# A nanobody interface on the S4 domain of a tyrosyl-tRNA synthetase

The target is the S4 RNA-binding domain of tyrosine--tRNA ligase from Lactobacillus acidophilus: KNIVDFLVDTKIEPSKRQAREDVKNGAIYVNGDREQSVDFEVDPSSAFDGKYVIIRKGKRKYTLVTI

The starting nanobody, numbered sequentially along its chain as the target is along its own: EVQLVESGGGLVQAGDSLRLSCTASGRTVRIILMAWFRQAPGKEREFVSVIFILVQFTDYADSVRGRFSISADSAKNTVYLQMNSLKPEDTAVYYCAVDGASGENVTIPLDELSHWGQGTQVTVSS

Predicted complex (target, then binder):
Amino acid sequence: KNIVDFLVDTKIEPSKRQAREDVKNGAIYVNGDREQSVDFEVDPSSAFDGKYVIIRKGKRKYTLVTI
Amino acid sequence: EVQLVESGGGLVQAGDSLRLSCTASGRTVRIILMAWFRQAPGKEREFVSVIFILVQFTDYADSVRGRFSISADSAKNTVYLQMNSLKPEDTAVYYCAVDGASGENVTIPLDELSHWGQGTQVTVSS
């Protein structure tokens, strides 16, 4: 699933526009790695044990997502 | 119901080290993350460190990165915070907080964790 859609579907971002902006601005980290490509795909290979994705938005807002 | 017990706080001098422990009891709780927060008098509670137990992921607030280290012993439902090179600015009540897995698409904001301890006082004198 595309990172923008992932962030909206999980309610981490309120809209696709805000999600694209936050990704491009470097505010989104996936499993500790900053991700700035709006074309990034979140799939089981991006997840710990194929199940867990840890999203950080900004400096202190962490979200655990189970896929 | 989960009970969290923090320990290891105390009065130390700047430059000293302390090790905090947080033990969760309640066998019906599957804990997937544990975090440390701290609150100094007259200030808002702030994030210190987090560990996601099942995946060996850790992170830290910038103010403690390189000085503090979080670890876990999942067999004992215990998390530790090793605090080195302590500064007077680290003086605070330190709280541990936990949350557990609940199913698919779990979204857990760290400032809204479901279970918090009573806190342990750390005082660092200059």

Every structure here, and every effect on binding, is computed by a structure prediction model and not measured.

## The CDR3 tip and the CDR2 aromatic

The first design, compared with the starting nanobody as the running best, carries G103T/T107Y. Both residues sit in CDR3. The binder's G103 has no steady contact with the target, while T107 packs against the target's T63. On the matter of G103T/T107Y, predicted binding is about unaffected, and the starting nanobody remains the running best. T103 still finds no steady partner, and Y107 now lies against the target's K61 instead of T63. Exchanging one modest packing contact for another may be why little changes.

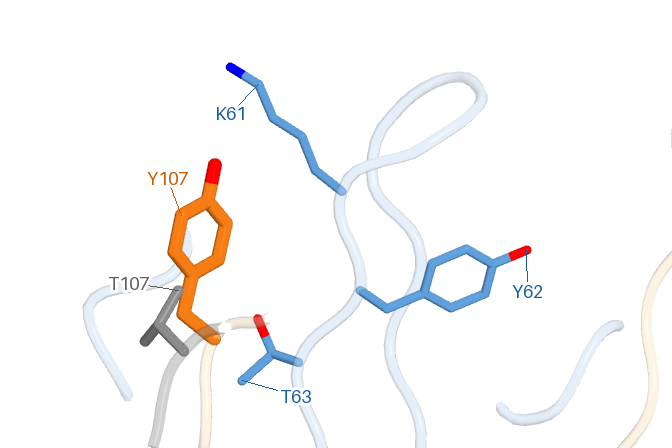
Close-up of T107Y in the binder, with the old side chain in gray, the new one in orange, and the target's K61, Y62 and T63 in blue. In every panel, a dashed line is a polar contact in that particular model; the text follows the consensus of the predictions, so the two can differ.

The next design pairs a CDR2 replacement with a CDR3 one, F57N/I108D. F57 is the binder's broad aromatic contact, packing on the target's N31, G32, F48 and I54. I108 only grazes the target's Y62, T63 and L64. On this prediction, F57N/I108D would make binding weaker, and neither replacement is kept. The model does not place either new side chain reliably, so their contacts cannot be read. A likely reason is that N57 is too small and polar to replace the aromatic packing, though the charge brought in by D108 may contribute too.

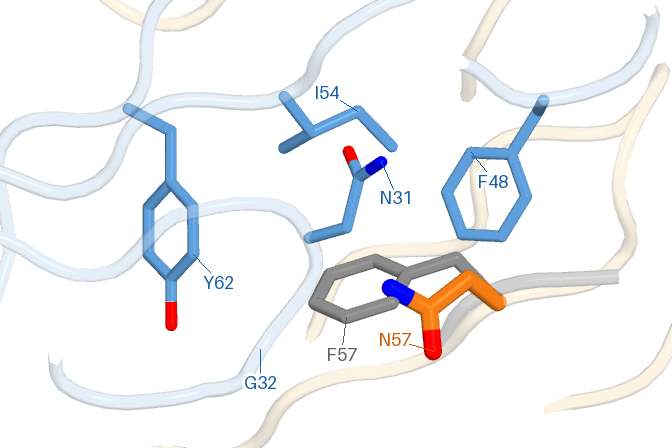
Close-up of F57N in the binder, with the target's N31, G32, F48, I54 and Y62.

L54V/I108L again joins CDR2 to CDR3. In the running best, L54 packs on the target's Y52, and I108 makes only its slight contacts with Y62, T63 and L64. The predicted outcome is essentially no change in affinity, and the running best stands. V54 still packs on Y52. L108 gains a backbone-to-backbone hydrogen bond with the target's Y62, and similar bonds link the binder's V106 to L64 and L110 to R60. Meanwhile I32, in CDR1, loses its packing on L64, and T107 exchanges packing on T63 for a hydrogen bond to it. Both replacements are aliphatic, like the residues they replace, which may explain the small effect.

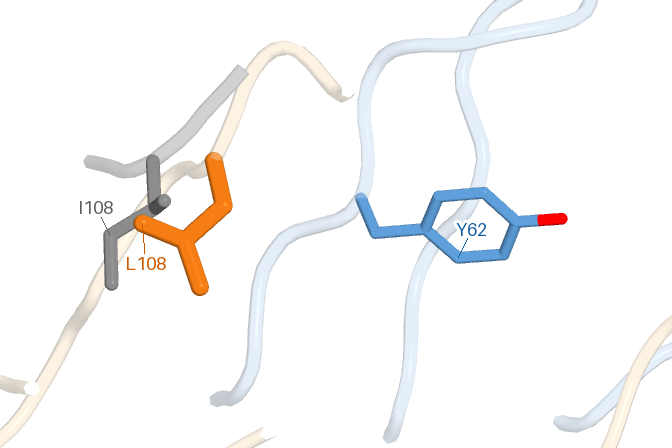
Close-up of I108L in the binder, with the target's Y62.

## The CDR3 strand along target residues 60 to 66

N105T/I108Y changes two CDR3 residues that touch the target only lightly: N105 near T66, and I108 near Y62, T63 and L64. N105T/I108Y seems to enhance predicted affinity by a large margin, and both replacements are carried forward. T105 now lies lightly against the target's T10, T63, L64 and V65. Backbone hydrogen bonds join the binder's E104, V106 and Y108 to the target's T66, L64 and Y62, and T107 packs on K61, while I32 and F52 give up their packing on L64. The longer run of backbone pairing may help, but L54V/I108L gained similar bonds without a predicted benefit, so the contacts explain the result only in part.

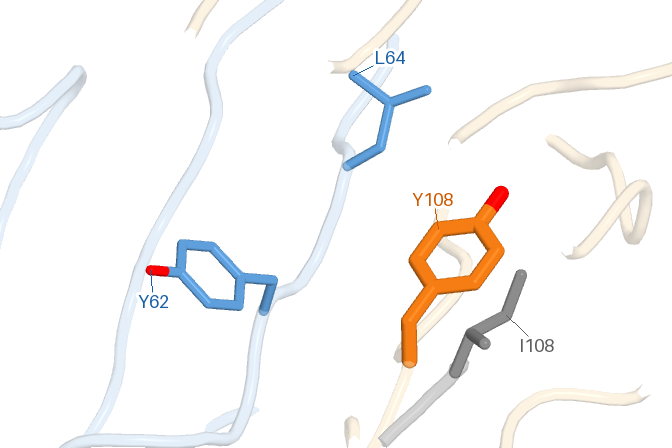
Close-up of I108Y in the binder, with the target's Y62 and L64.

T105D/Y108I revisits the same two positions. In the running best, T105 rests lightly on T10, T63, L64 and V65 of the target, and Y108 pairs through its backbone with Y62. On the matter of T105D/Y108I, predicted binding suffers, and the running best keeps T105 and Y108. D105 merely approaches T66, and I108 returns to slight contacts with Y62, T63 and L64. The backbone bonds from E104 to T66 and from L110 to R60 disappear, as does T107's packing on K61. This loss of pairing fits the weaker prediction, but it cannot be assigned to one replacement.

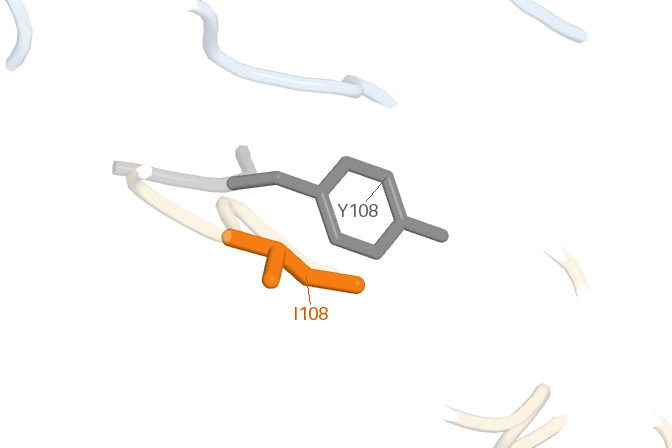
Close-up of Y108I in the binder, where no target residue is close enough to be drawn.

T107H/P109D moves further along CDR3. T107 packs on the target's K61 and T63 and hydrogen-bonds to T63; P109 only brushes R60 and K61. On this prediction, T107H/P109D would make binding stronger, and both replacements join the running best. The side chain of H107 hydrogen-bonds to the backbone of the target's T10, packs on I12 and T63, and keeps a hydrogen bond to T63. D109 forms a salt bridge with K61, and F47, in the framework, now packs on R60. Opposite charges at D109 and K61 offer a plain reason for part of the gain, with H107's added contacts a possible second.

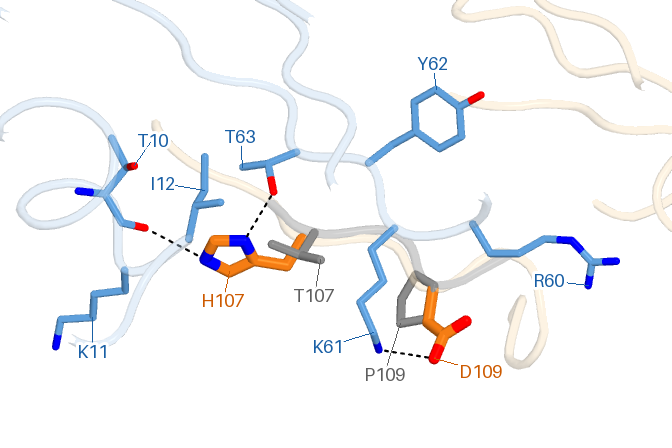
Close-up of T107H/P109D in the binder, with the target's T10, K11, I12, R60, K61, Y62 and T63.

## CDR2 packing and the start of the CDR3 strand

V55L/E104G touches both loops. V55, in CDR2, packs on the target's F48 and Y52, while E104, in CDR3, shares a backbone-to-backbone hydrogen bond with T66. The predicted outcome is a loss of affinity, so V55 and E104 stay. L55 keeps the old packing and adds I54, and the backbone of G104 still hydrogen-bonds to T66. These contacts do not account for the decline. One possibility is that removing E104's negative charge matters near a target rich in lysine and arginine.

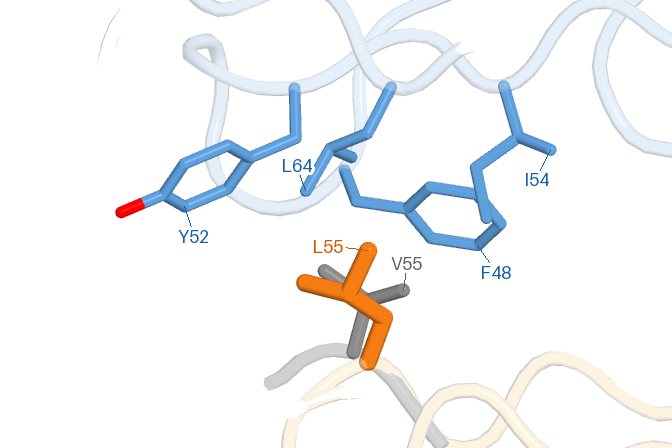
Close-up of V55L in the binder, with the target's F48, Y52, I54 and L64.

V106I/L110S alters two CDR3 residues that pair with the target through their backbones, V106 with L64 and L110 with R60. L110's side chain also packs on R60 and Y62. V106I/L110S seems to diminish predicted affinity severely, and neither replacement is kept. Both backbone pairings survive. S110 adds a side-chain hydrogen bond to the backbone of R60 but no longer packs on Y62, although F47 now does. The small, polar serine may be a poor substitute for leucine's nonpolar bulk, but the part played by I106 remains unresolved.

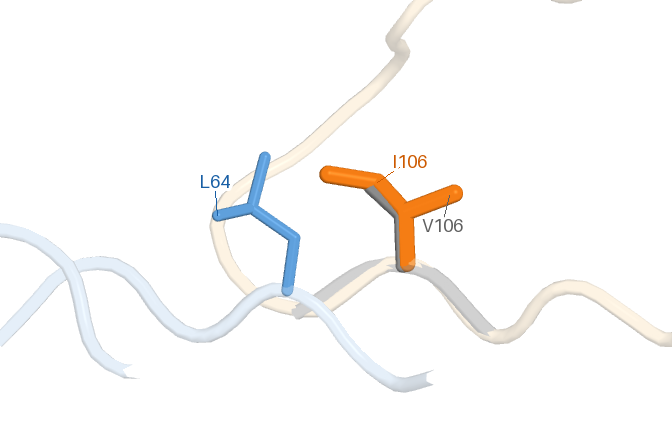
Close-up of V106I in the binder, with the target's L64.

G103W/E104L stays in CDR3. G103 lies just within reach of the target's T66, and E104 holds its backbone-to-backbone bond with that same residue. On the matter of G103W/E104L, predicted binding suffers badly, and the running best is unchanged. W103 makes no more of T66 than glycine did, and L104 only skims L64, with the bond to T66 gone. Losing that bond is a reasonable explanation, though the bulk of W103 could also disturb the loop.

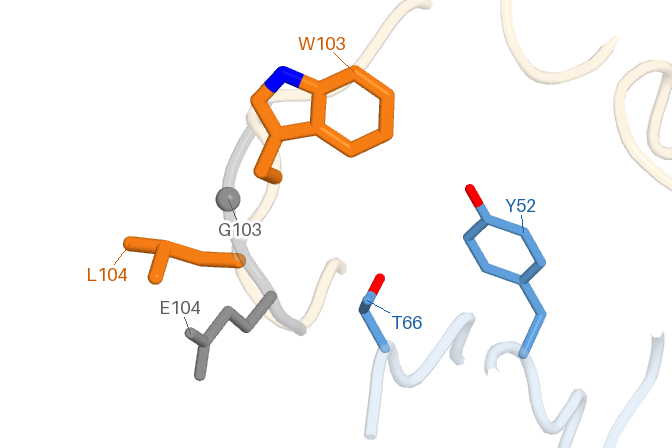
Close-up of G103W/E104L in the binder, with the target's Y52 and T66.

## CDR1 and the middle of the CDR3 strand

V29S/Y108I combines a CDR1 residue that has no steady contact with the target and a CDR3 residue whose backbone pairs with Y62. On this prediction, V29S/Y108I would make binding stronger, and both replacements are carried forward. S29 still touches nothing steadily, and I108 keeps the backbone pairing with Y62. Elsewhere, I32 packs on the target's L64 and D111 on R60. The smaller I108 may leave room for I32, although that contact did not return when Y108I came with T105D; any contribution from S29 is not visible in the contacts.

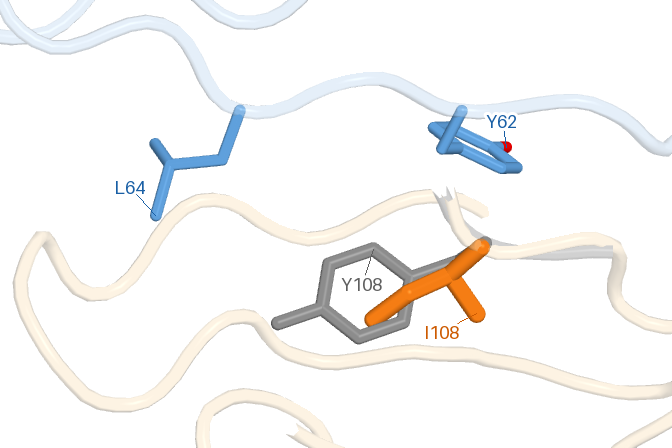
Close-up of Y108I in the binder, with the target's Y62 and L64.

A101Y/V106Q replaces two CDR3 residues. A101 has no steady target contact, and V106 pairs with L64 through its backbone. The predicted outcome is a large loss of affinity, and both original residues stay. Y101 reaches T66 only slightly, and Q106 preserves the backbone pairing, but I32 no longer packs on L64. Glutamine's polar side chain may suit this position less well than compact, nonpolar valine, though Y101 is a second suspect.

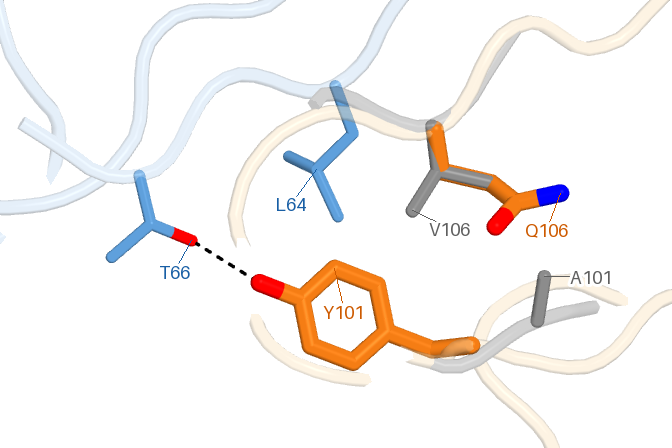
Close-up of A101Y/V106Q in the binder, with the target's L64 and T66.

V106S/L110F returns to two paired positions: V106, bonded to L64 through the backbone, and L110, bonded likewise to R60 while packing on R60 and Y62. V106S/L110F seems to diminish predicted affinity severely, and the running best stands. S106 and F110 retain every one of those contacts, and I108 adds packing on Y62. F47 and D111, however, both lose their packing on R60. That loss may matter, but the direct contacts of the two replacements do not explain so large a decline.

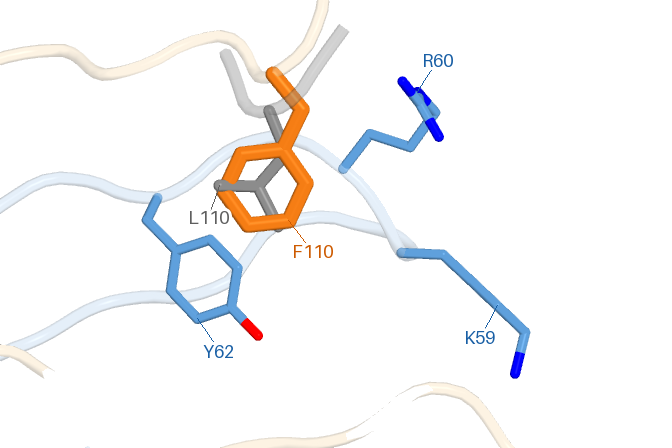
Close-up of L110F in the binder, with the target's K59, R60 and Y62.

## V106 alongside other loop positions

G100L/V106Q pairs a CDR3 residue that has no steady contact with V106 and its backbone bond to the target's L64. On the matter of G100L/V106Q, predicted binding suffers greatly, and neither replacement is kept. L100 finds no steady contact. Q106 keeps the bond and even packs on L64, E104's backbone still bonds to T66, and I108 packs on Y62. Against this, I32 loses L64 and D111 loses R60. Glutamine's polarity is again a possible reason, since its own contacts look intact.

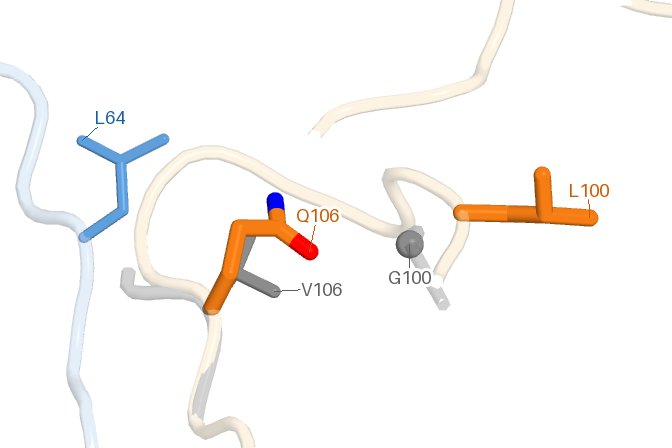
Close-up of G100L/V106Q in the binder, with the target's L64.

M34V/V106Q brings in M34, a CDR1 residue with no steady target contact, beside the same V106 replacement. On this prediction, M34V/V106Q would make binding much weaker, and the running best remains. V34 makes no steady contact either, and Q106 again holds its backbone bond to L64. I32 and D111 lose their packing on L64 and R60, and the binder's R65 comes near the target's R56, a pairing of like charges that could add to the penalty.

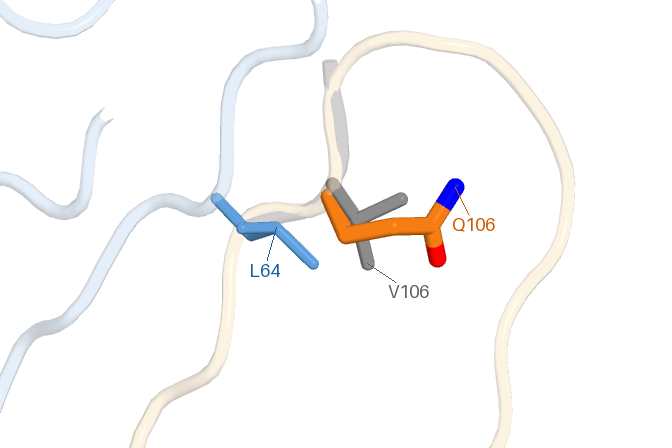
Close-up of V106Q in the binder, with the target's L64.

V55L/V106Q joins the CDR2 residue that packs on the target's F48 and Y52 to V106, still paired with L64. The predicted outcome is a large loss of affinity, so both valines stay. L55 packs on F48, Y52, I54 and L64, more than valine manages, and Q106 keeps its backbone bond. I32's packing on L64 and D111's on R60 are lost. The larger L55 may crowd I32 away from L64, but Q106 has accompanied the same loss without it.

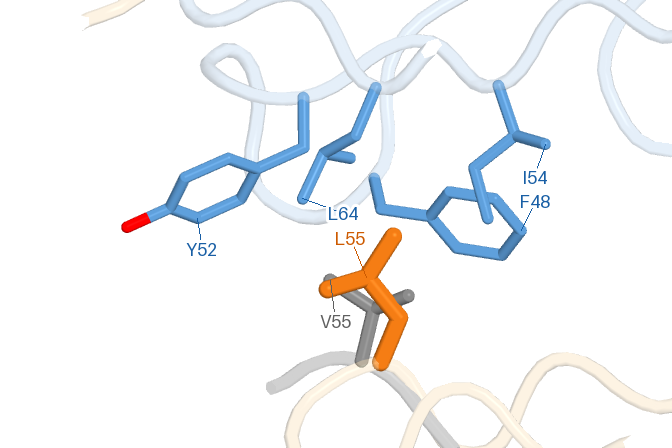
Close-up of V55L in the binder, with the target's F48, Y52, I54 and L64.

## The CDR2 aromatic beside the CDR3 strand

F52R/I108P changes F52, a CDR2 residue packing on the target's I54 and Y62, and I108, whose backbone pairs with Y62. F52R/I108P seems to diminish predicted affinity severely, and neither replacement is kept. The model gives no dependable placement for R52 or P108, so no new contacts can be described. Putting a positive charge where an aromatic ring packed, on a target already rich in basic residues, is a plausible cause, but P108 may share in it.

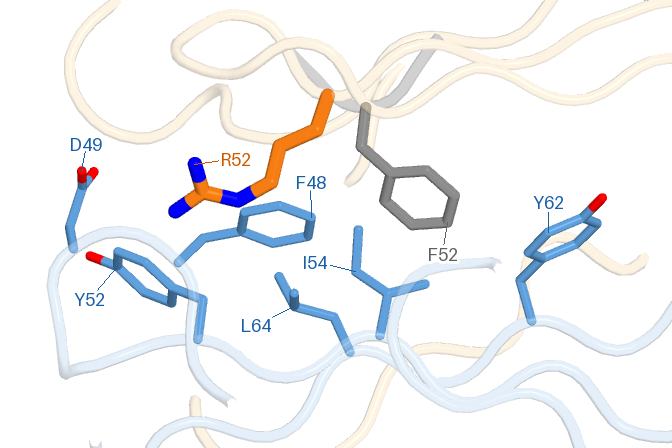
Close-up of F52R in the binder, with the target's F48, D49, Y52, I54, Y62 and L64.

## The resulting interface

The overall best is the design that V29S/Y108I produced. It differs from the starting nanobody by V29S, N105T, T107H and P109D, with position 108 back to its original isoleucine. Its predicted binding is far better than the start's, and its interface is modelled with confidence: EVQLVESGGGLVQAGDSLRLSCTASGRTSRIILMAWFRQAPGKEREFVSVIFILVQFTDYADSVRGRFSISADSAKNTVYLQMNSLKPEDTAVYYCAVDGASGETVHIDLDELSHWGQGTQVTVSS

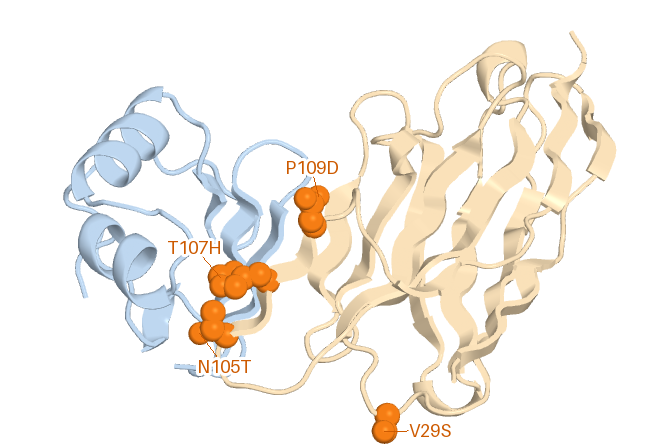
The whole final complex, with the target in pale blue, the binder in pale orange, and the side chains that differ from the start as orange spheres.

## What this target wants from a binder

The predictions favor a CDR3 that pairs with target residues 60 to 66 through its backbone, at binder positions 104, 106, 108 and 110. Pairing alone is not enough, because several designs keep it and are still predicted to fall far behind. V106 is the clearest case: glutamine is predicted to do badly there beside four different partners, and isoleucine and serine also appear only in failing combinations. A compact valine is the choice to keep. Leucine is favored at 110, and glutamate at 104, where glycine and leucine both came with predicted losses. Position 108 is more tolerant, accepting isoleucine, leucine or tyrosine in some settings, while aspartate and proline appear only in designs predicted to be weaker.

Around this strand, the target's basic residues suit acidic partners. D109 meets K61, D111 meets R60, and D59, never varied here, meets R56. H107 reaches T10, I12 and T63, but its benefit was never separated from D109's.

CDR2 should remain nonpolar where it meets F48, Y52, I54 and Y62. The predictions favor keeping phenylalanine at 52 and 57 and valine at 55, where leucine gains contacts yet appears only in designs predicted to be weaker. Position 54 seems to accept leucine or valine. What to avoid is polar or positively charged replacement of the CDR2 aromatics, polar side chains at 106, and the assumption that more contacts bring a better predicted affinity. Because every design changed two residues at once, most of these preferences remain shared suspicions and not isolated effects.